# Fitting an antibody to a basic protein surface

A surface rich in arginine and lysine poses a chemical problem: a binder must accommodate its charges while competing with water for them. This site, on an MmcQ/YjbR family DNA-binding protein from Actinomycetospora, mixed such residues with glutamates and nonpolar side chains. All structures and binding effects here were predicted, and none was measured.

Target sequence: MATIEDVLSLGSSLERSYPVHVRRCLKFRVGQIVYVAFSLDETVMGFAFPKEERAALVAAQPDRFRLPRASELRFHWVEADLATLDPVEAREFVVDAWRMVVPKKLTRAYDLAHPHGPG

Starting antibody Fv: VH: QVQLQESGGDLVKPGGSLRLSCAASGFTFKSYYMNWVRQAPGKGLEWLSSISDDGSDINYADSVKGRFTISRDNAKNSLYLQMNSLRAEDTAVYYCAREKKKSFFAIWLDYWGQGTLVTVSS VL: QSALTQPPSASGSPGQSVTISCTGTSSDVRGYSFVSWYQQHPGKAPKLMIYEDSERPSGVPDRFSGSKSGNTASLTVSGLQAEDEADYFCSSDINEEYFVFGGGTKLTVL

The two are predicted to dock like this:
Amino acid sequence: MATIEDVLSLGSSLERSYPVHVRRCLKFRVGQIVYVAFSLDETVMGFAFPKEERAALVAAQPDRFRLPRASELRFHWVEADLATLDPVEAREFVVDAWRMVVPKKLTRAYDLAHPHGPG
Amino acid sequence: QVQLQESGGDLVKPGGSLRLSCAASGFTFKSYYMNWVRQAPGKGLEWLSSISDDGSDINYADSVKGRFTISRDNAKNSLYLQMNSLRAEDTAVYYCAREKKKSFFAIWLDYWGQGTLVTVSS
Amino acid sequence: QSALTQPPSASGSPGQSVTISCTGTSSDVRGYSFVSWYQQHPGKAPKLMIYEDSERPSGVPDRFSGSKSGNTASLTVSGLQAEDEADYFCSSDINEEYFVFGGGTKLTVL
């Protein structure tokens, strides 16, 4: 099962990414864009995810993923219970979320440097 | 029942100081971010400052930064605003307001006090 | 630092519907994630009517509704009643760090 510790270093090491606490909740940002956020009790990870694909993800795995609140449905966003993820999977979601908020040049540079993914 | 009661509004001269208080009851005060908002006579609302539940995260509007200090005493269920170097444009009704959050992204002000009037005049 | 634009006034007859708009500027669009609406009767504190664009707190009648499309939010008051005569302010949080308010709309019931 994954925890914040499994993904925390990515929040600071991915290009242009920085971690910040907003209203005591940890978030990973690029500029002003939040691409990962955690619940206050650190059990739920929200992350950038294509809205066109998220309904299928939640329908296939409703014990692991959920749609965001109605007011947040307009964002490319989905939520996961961290305890239902393994650490490798959690890190892959974080990197994929980051890819959605940076230019393609940066994602290509990352992939060249990490041919086996984030680890 | 959530209640917020401001006090300490008064008439002061420009350059003076004033300390506002907000007494909270009917909820677990120490679990909430709190905010100050003001309204000049006949004008709209202006957000001034916020303070986290434990006091460690504080934000100010540019218009008051360096002159106003927000603080709280969770043992007394009280919020404070110390106002220094007061100016005529600080004349307003000052409200304390409780912050609410239910999502990763949104906050709003769900309960407001009745306000206390501060008048800054020669 | 106000970045939300509201009409200064709106009016309607009893029983009708009135919509009040709240528009962010293009320079502030990234900072306006969610809109809340506050009603203020003369001499009284503001009261929360809508949060998260369209949610009503307990105790707010369902004739108050909110919506948002692009960087424009709307408050609609249907079945207009005399007690709805008040000032209405929209507000948005900026990255959950601070709030901005619209200039307010005075709603008159004719």
């Amino acid at each position: 099962m994954a925890t914040i510790e499994d993904v925390l270093s990515l929040g600071s090491s991915l290009e242009r990414s920085y971690p910040v606490h907003v209203r005591r909740c940890l978030k990973f940002r690029v500029g002003q864009i939040v691409y990962v956020a955690f619940s206050l009790d650190e059990t739920v990870m929200g992350f950038a995810f294509p809205k066109e694909e998220r309904a299928a993800l939640v329908a296939a795995q409703p014990d692991r993923f959920r749609l965001p609140r109605a007011s947040e449905l307009r964002f490319h966003w989905v939520e996961a219970d961290l305890a239902t993820l393994d650490p490798v999977e959690a890190r892959e979601f974080v990197v994929d979320a980051w890819r959605m908020v940076v230019p393609k040049k940066l994602t290509r540079a990352y992939d060249l440097a990490h041919p086996h993914g984030p680890g | 029942q959530v209640q917020l009661q401001e006090s300490g509004g008064d008439l002061v001269k420009p350059g003076g100081s004033l300390r506002l208080s907000c007494a909270a009851s009917g909820f677990t005060f120490k679990s909430y971010y709190m905010n100050w908002v003001r309204q000049a006579p006949g004008k709209g609302l202006e957000w001034l400052s916020s303070i986290s539940d434990d006091g460690s995260d504080i934000n100010y509007a540019d218009s008051v930064k360096g002159r106003f200090t927000i603080s709280r005493d969770n043992a007394k269920n009280s919020l404070y605003l110390q106002m220094n170097s007061l100016r005529a444009e600080d004349t307003a009704v000052y409200y304390c307001a409780r912050e609410k959050k239910k999502s990763f992204f949104a906050i709003w002000l769900d309960y407001w006090g009745q306000g206390t009037l501060v008048t800054v005049s020669s | 630092q106000s970045a939300l634009t509201q009409p200064p006034s709106a009016s309607g007859s009893p029983g009708q519907s009135v919509t009040i708009s709240c528009t962010g500027t293009s320079s502030d669009v990234r900072g306006y994630s969610f809109v809340s609406w506050y009603q203020q009767h003369p001499g009284k504190a503001p009261k929360l009517m809508i949060y998260e664009d369209s949610e009503r707190p307990s105790g707010v009648p369902d004739r108050f509704s909110g919506s948002k499309s692009g960087n424009t939010a709307s408050l609609t008051v249907s079945g207009l009643q005399a007690e709805d005569e008040a000032d209405y302010f929209c507000s948005s949080d900026i990255n959950e760090e601070y709030f901005v308010f619209g200039g307010g709309t005075k709603l008159t019931v004719l």

The prefixes H: and L: mark the binder's heavy and light chains, each numbered sequentially; unprefixed residues belong to the target. Each variant was made from the incumbent, the best design so far, and compared with it.

## 1. H:D53N and H:F104Y

Together, H:D53N and H:F104Y gave a decline in predicted affinity from the starting design. H:Asp53, in CDR-H2, had formed a salt bridge with Arg24, which neutral asparagine only grazed. In CDR-H3, tyrosine added hydrogen bonds to Trp77 and Glu79 but lost phenylalanine's contact with Val44. Some light-chain contacts also disappeared. The missing salt bridge may have outweighed the gains, though neither mutation was tested alone.

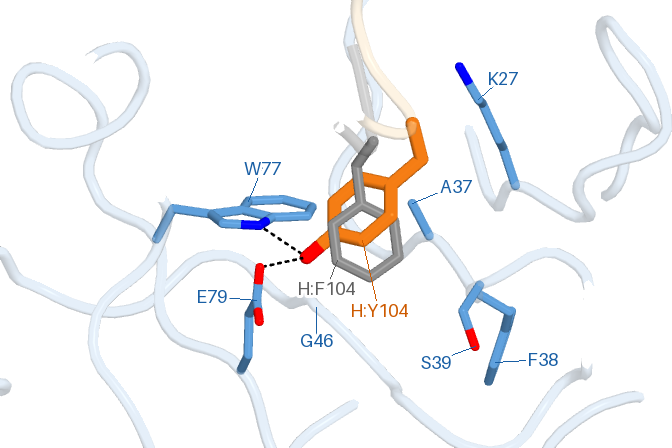
H:F104Y near Lys27, Trp77 and Glu79, with the old side chain gray, the new one orange and target residues blue. The close-ups each come from a single predicted structure, whose polar contacts are dashed; only those that persist from model to model count as bonds in the text.

## 2. H:F104L

H:F104L was expected to strengthen the complex. Leucine kept the backbone hydrogen bond to Lys27 and the packing against Ala37, Ser39 and Glu79, while giving up Phe38 and Val44. Elsewhere, L:Glu52 gained packing against Arg69. A smaller, flexible side chain may have settled more easily against these strands, although the contacts alone did not explain the gain. This variant became the incumbent.

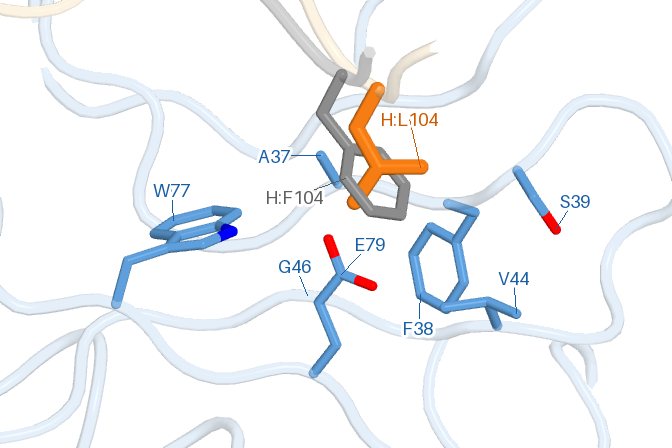
H:F104L among Ala37, Phe38, Ser39, Val44 and Glu79.

## 3. H:I107V

With H:I107V, the binder appeared to bind less tightly in the model. H:Ile107, in CDR-H3, had rested against Arg23; valine, shorter by a carbon, scarcely reached it. Arginine offers a hydrocarbon stem as well as a charge, and covering it probably required the longer side chain.

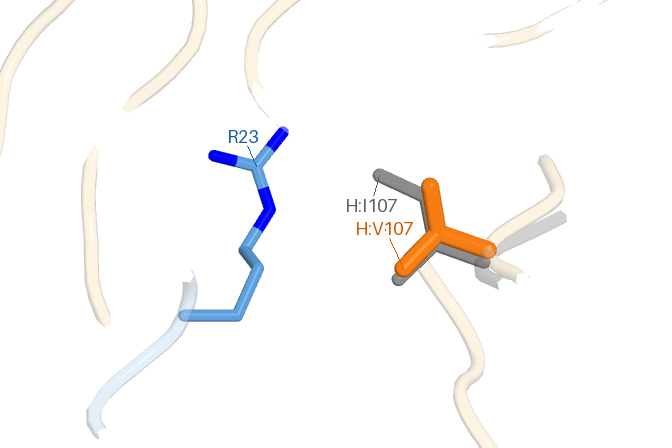
H:I107V beside Arg23.

## 4. H:F105R and L:G31Y

Combining H:F105R with L:G31Y probably made a worse binder, by prediction. H:Phe105, in CDR-H3, had packed against Val34, Glu72 and Trp77, of which arginine retained only Trp77. In CDR-L1, glycine had brushed Arg74 and Phe75, whereas tyrosine found no stable partner. A charge in a largely nonpolar patch was a plausible cost, but the tyrosine could also have contributed.

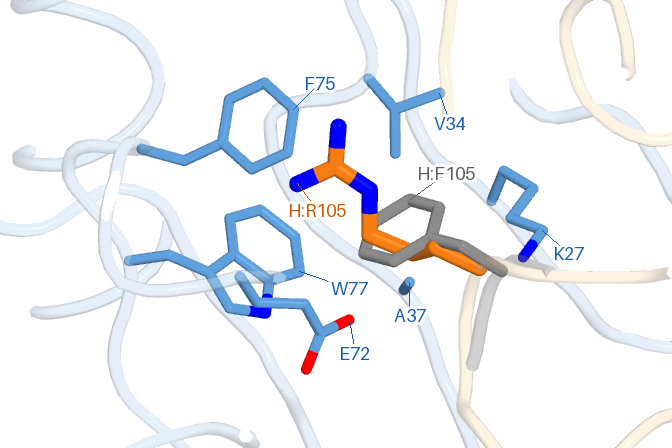
H:F105R with Val34, Glu72, Phe75 and Trp77.

## 5. L:D53K

L:D53K brought a steep decline in predicted affinity. L:Asp53, in CDR-L2, had made a salt bridge with Arg74. Lysine reversed the charge, presumably turning attraction into repulsion. The variant could not be placed reliably on the target, so its new contacts were unknown.

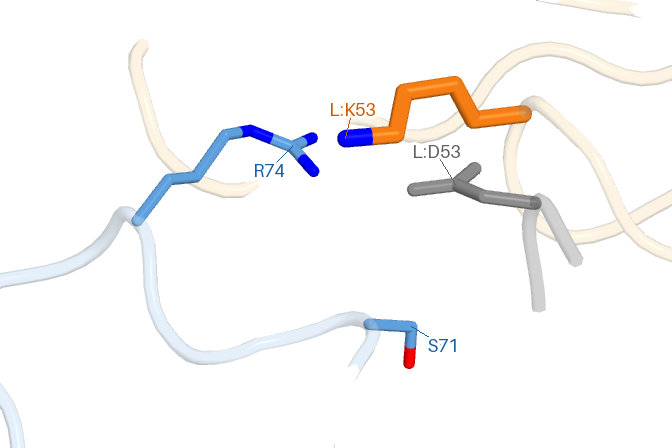
L:D53K near Ser71 and Arg74.

## 6. H:Y33R

H:Y33R was expected to weaken the complex greatly. H:Tyr33, in CDR-H1, had lain against Arg23, and aromatic rings are good partners for arginine's flat, charged group. No dependable binding arrangement emerged for the variant. Losing the ring and bringing a positive charge toward Arg23 and Arg24 were likely causes.

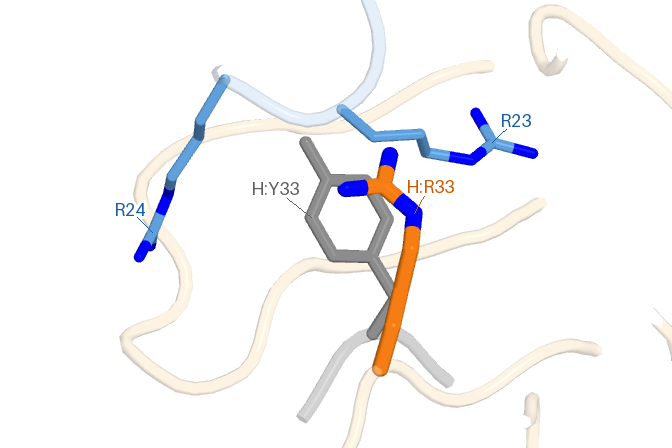
H:Y33R beside Arg23 and Arg24.

## 7. H:S103F

With H:S103F, modelled binding was far weaker. H:Ser103, in CDR-H3, had nestled against Arg69. Phenylalanine is much bulkier and lacks a hydroxyl, so it may have crowded this polar spot. The variant's position on the target was too uncertain to confirm that.

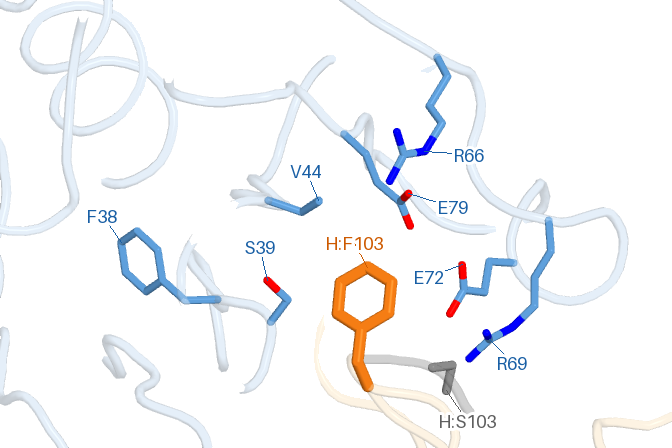
H:S103F near Arg69, Glu72 and Glu79.

## 8. H:L104F and L:Y32I

The pair H:L104F and L:Y32I was predicted to be a worse binder. Restored phenylalanine regained Phe38 and Val44, while H:Ser103 and L:Glu52 lost their packing against Arg69. In CDR-L1, L:Tyr32 had touched Gln32 and hydrogen-bonded to its backbone; isoleucine, whose side chain cannot make such a bond, lay against Phe75 instead. The result agreed with variant 2, but left isoleucine's own effect unresolved.

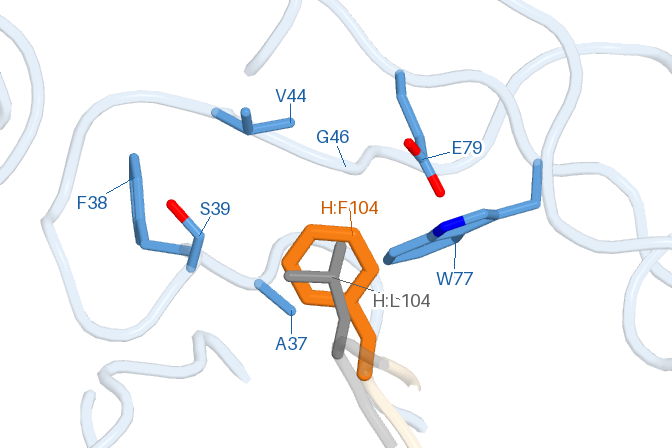
H:L104F among Ala37, Phe38, Ser39, Val44 and Glu79.

## 9. L:Y32Q

L:Y32Q improved predicted affinity over the incumbent. Glutamine exchanged tyrosine's contacts with Gln32 for a hydrogen bond to the Val34 backbone and packing against Val34 and Phe75. H:Phe105 also reached Phe75, and new backbone hydrogen bonds linked L:Gly31 to Arg74 and L:Glu97 to Arg23. A slender amide apparently satisfied the strand's backbone while letting its neighbors fit better. This variant became the incumbent.

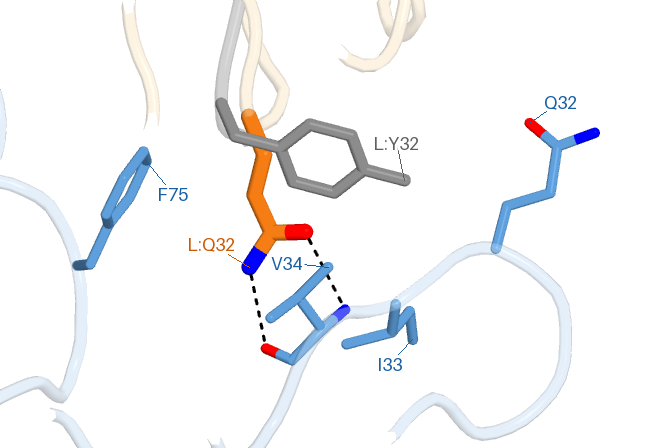
L:Y32Q with Gln32, Ile33, Val34 and Phe75.

## 10. H:K102D and L:E52W

H:K102D with L:E52W was expected to weaken the complex severely. In CDR-H3, lysine had only skimmed Arg69, whereas aspartate gained a salt bridge and a backbone hydrogen bond to it. In CDR-L2, tryptophan lay against Arg69 and Ser71 but lost glutamate's salt bridge to the former and hydrogen bond to the latter. H:Ser103 also let go of Arg69 and Glu72. The new salt bridge seemingly could not compensate for the disrupted polar network, though the mutations were not separated.

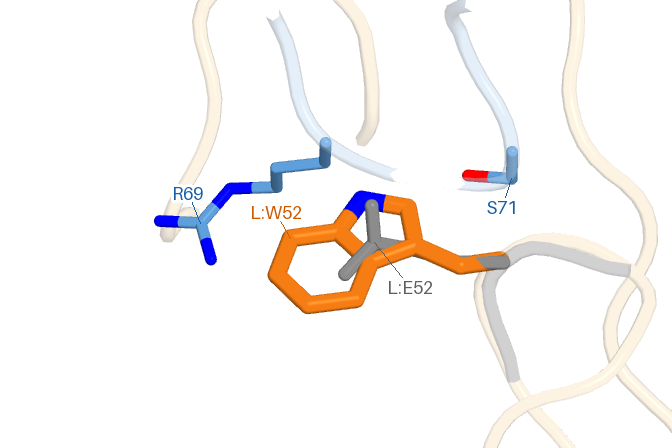
L:E52W beside Arg69 and Ser71.

## 11. H:Y33W and H:F105N

With H:Y33W and H:F105N, the binder was computed to bind much less tightly. Tyrosine had covered Arg23, and phenylalanine had packed against Val34, Glu72, Phe75 and Trp77. The variant yielded no trustworthy placement. Tryptophan may have been too large, asparagine too small and polar, or both.

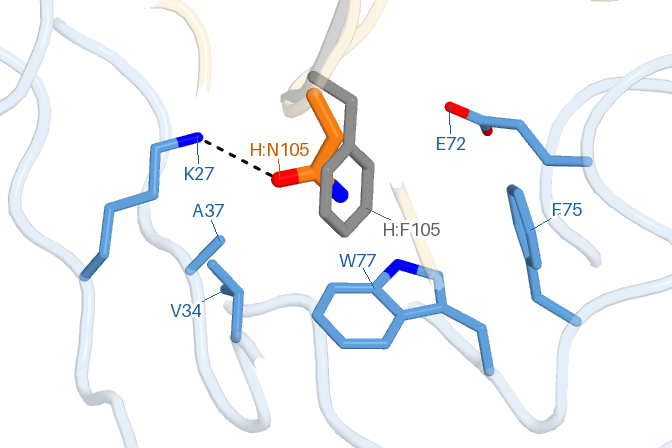
H:F105N with Val34, Glu72, Phe75 and Trp77.

## 12. L:S33N and L:E96Q

L:S33N with L:E96Q probably made a better binder, according to the prediction. In CDR-L1, asparagine preserved serine's backbone hydrogen bond to Arg74. In CDR-L3, glutamine replaced glutamate's salt bridge to Lys27 with a hydrogen bond and lost the contacts with Val22 and Arg23. These contacts did not explain the gain. A neutral amide may have cost less to remove from water, but neither mutation could be credited alone. Both entered the incumbent.

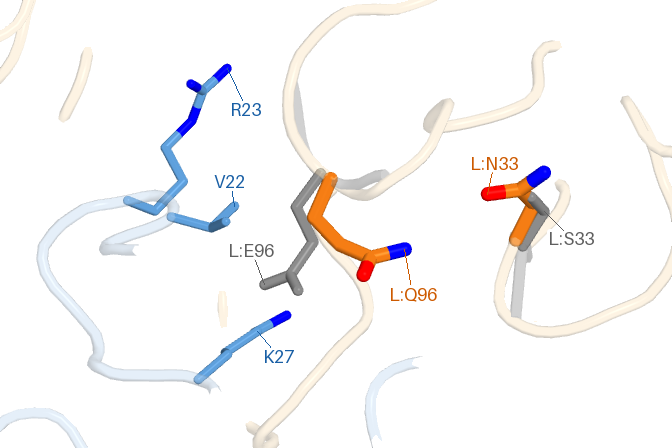
L:E96Q and L:S33N, with target residues Val22, Arg23 and Lys27.

## 13. H:F105L

H:F105L lowered predicted affinity relative to the incumbent. Leucine touched the same residues as phenylalanine: Val34, Glu72, Phe75 and Trp77. Elsewhere, H:Ile107 lost Arg23, while H:Lys102 gained a backbone hydrogen bond to Arg69. A flat ring probably filled this aromatic patch better, consistent with the setbacks of the arginine and asparagine variants.

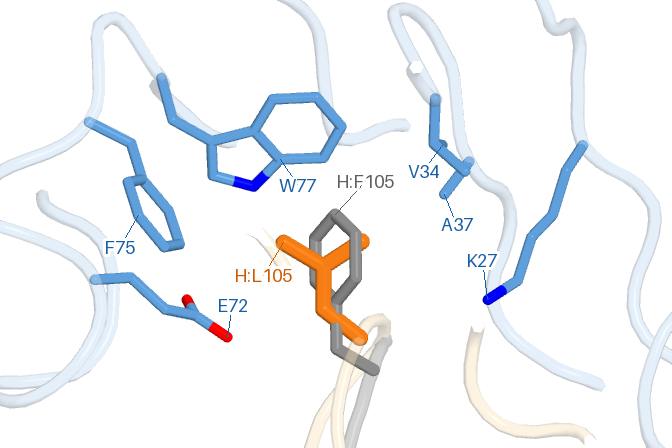
H:F105L among Val34, Glu72, Phe75 and Trp77.

## 14. L:Q32R and L:Q96E

L:Q32R with L:Q96E was expected to weaken the complex. Arginine kept the hydrogen bond to the Val34 backbone and the contact with Phe75, but traded packing on Val34 for Trp77. Glutamate recovered its Lys27 salt bridge and its contacts with Val22 and Arg23. Meanwhile, H:Phe105 shifted from Glu72 and Phe75 toward Ala37, and L:Gly31 lost its bond to Arg74. Arginine may have crowded its neighbors, though the returning glutamate could equally have mattered.

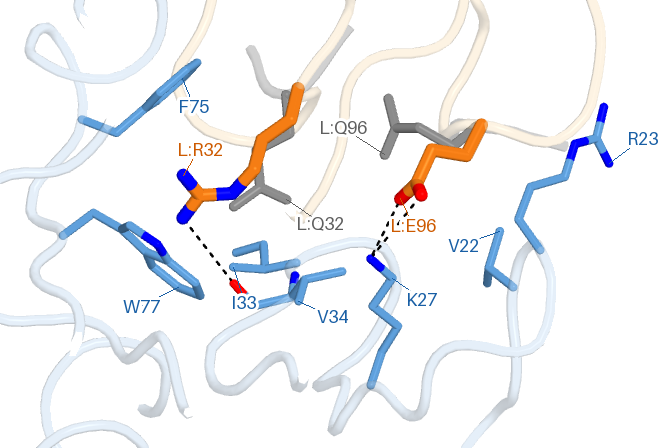
L:Q32R and L:Q96E, with Arg23, Lys27, Val34, Phe75 and Trp77.

## 15. L:Y51R

With L:Y51R, the binder appeared to bind about as tightly in the model. This framework tyrosine had made only glancing contact with Arg69. Arginine placed a like charge nearby, while L:Glu52 gained packing against Ser71 and no longer sat close to Glu72. Water may have screened the repulsion at this peripheral position, or the changes may have cancelled. The incumbent was retained.

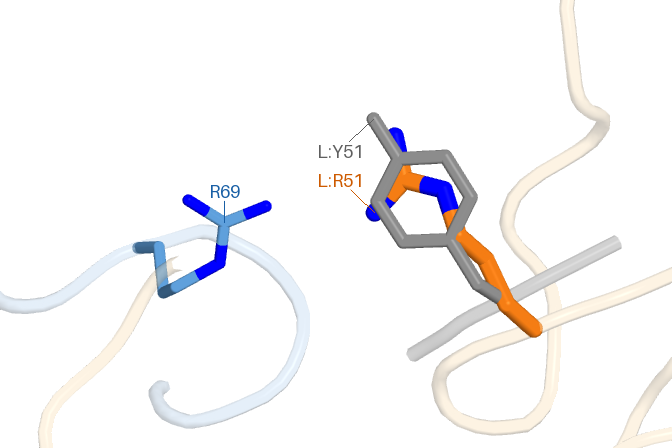
L:Y51R near Arg69.

## 16. L:G31I

L:G31I was predicted to give a worse binder. Isoleucine packed against Gln32 but lost glycine's backbone hydrogen bond to Arg74. H:Phe105 lost Phe75 and L:Asn95 its bond to Gln32, despite new light-chain contacts with Arg29, Ile33 and Arg74. Glycine probably allowed a loop shape that bulky residues disturbed, a reading compatible with variant 4.

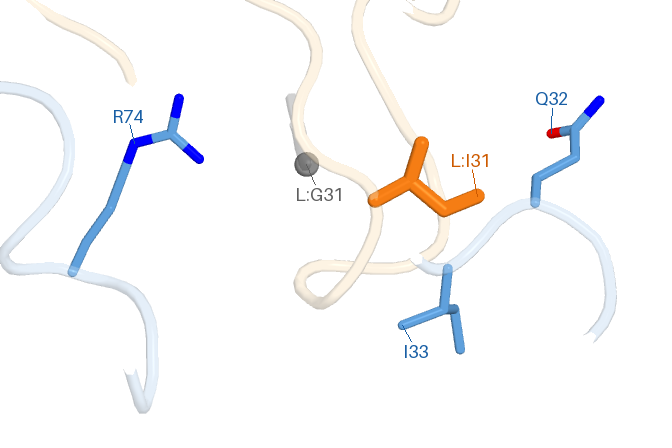
L:G31I near Gln32, Ile33 and Arg74.

## What the predictions favored

The best design was variant 12, carrying H:F104L, L:Y32Q, L:S33N and L:E96Q. Its predicted binding was far better than that of the starting design, and its interface was modelled with confidence.

Final sequence: VH: QVQLQESGGDLVKPGGSLRLSCAASGFTFKSYYMNWVRQAPGKGLEWLSSISDDGSDINYADSVKGRFTISRDNAKNSLYLQMNSLRAEDTAVYYCAREKKKSLFAIWLDYWGQGTLVTVSS VL: QSALTQPPSASGSPGQSVTISCTGTSSDVRGQNFVSWYQQHPGKAPKLMIYEDSERPSGVPDRFSGSKSGNTASLTVSGLQAEDEADYFCSSDINQEYFVFGGGTKLTVL

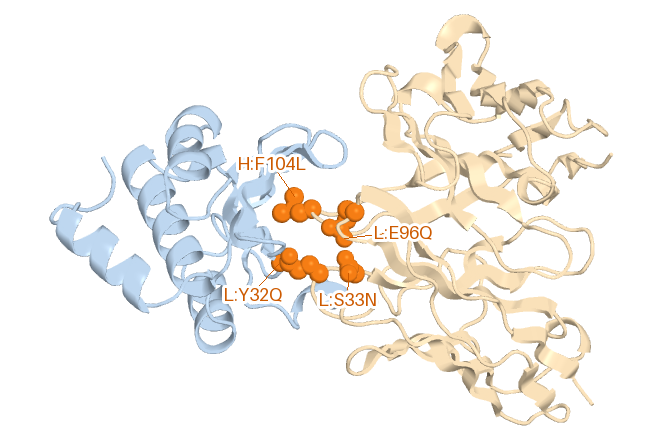
The whole final complex, with the target pale blue, the binder pale orange and side chains that differ from the start as orange spheres.

The predictions favored a nonpolar center with side chains of particular shapes: leucine at H:104 against Ala37, and phenylalanine at H:105 against Val34, Phe75 and Trp77. Beside it, they favored glutamine at L:32 to bond with the Val34 backbone, and small residues at L:31 and H:103. Arg23 was best covered by H:Tyr33 and H:Ile107.

Around this center, the best design kept acidic partners for the arginines: H:Glu99 for Arg23, H:Asp53 for Arg24, L:Glu97 for Arg29, L:Glu52 for Arg69 and L:Asp53 for Arg74. Of these, only L:Asp53 was tested alone. Near Lys27, neutral glutamine at L:96 served well, at least alongside L:Asn33.

The changes to avoid, on these predictions, were positive charges at H:33 or L:53, bulk at H:103 or L:31, a shorter side chain at H:107, and loss of the ring at H:105.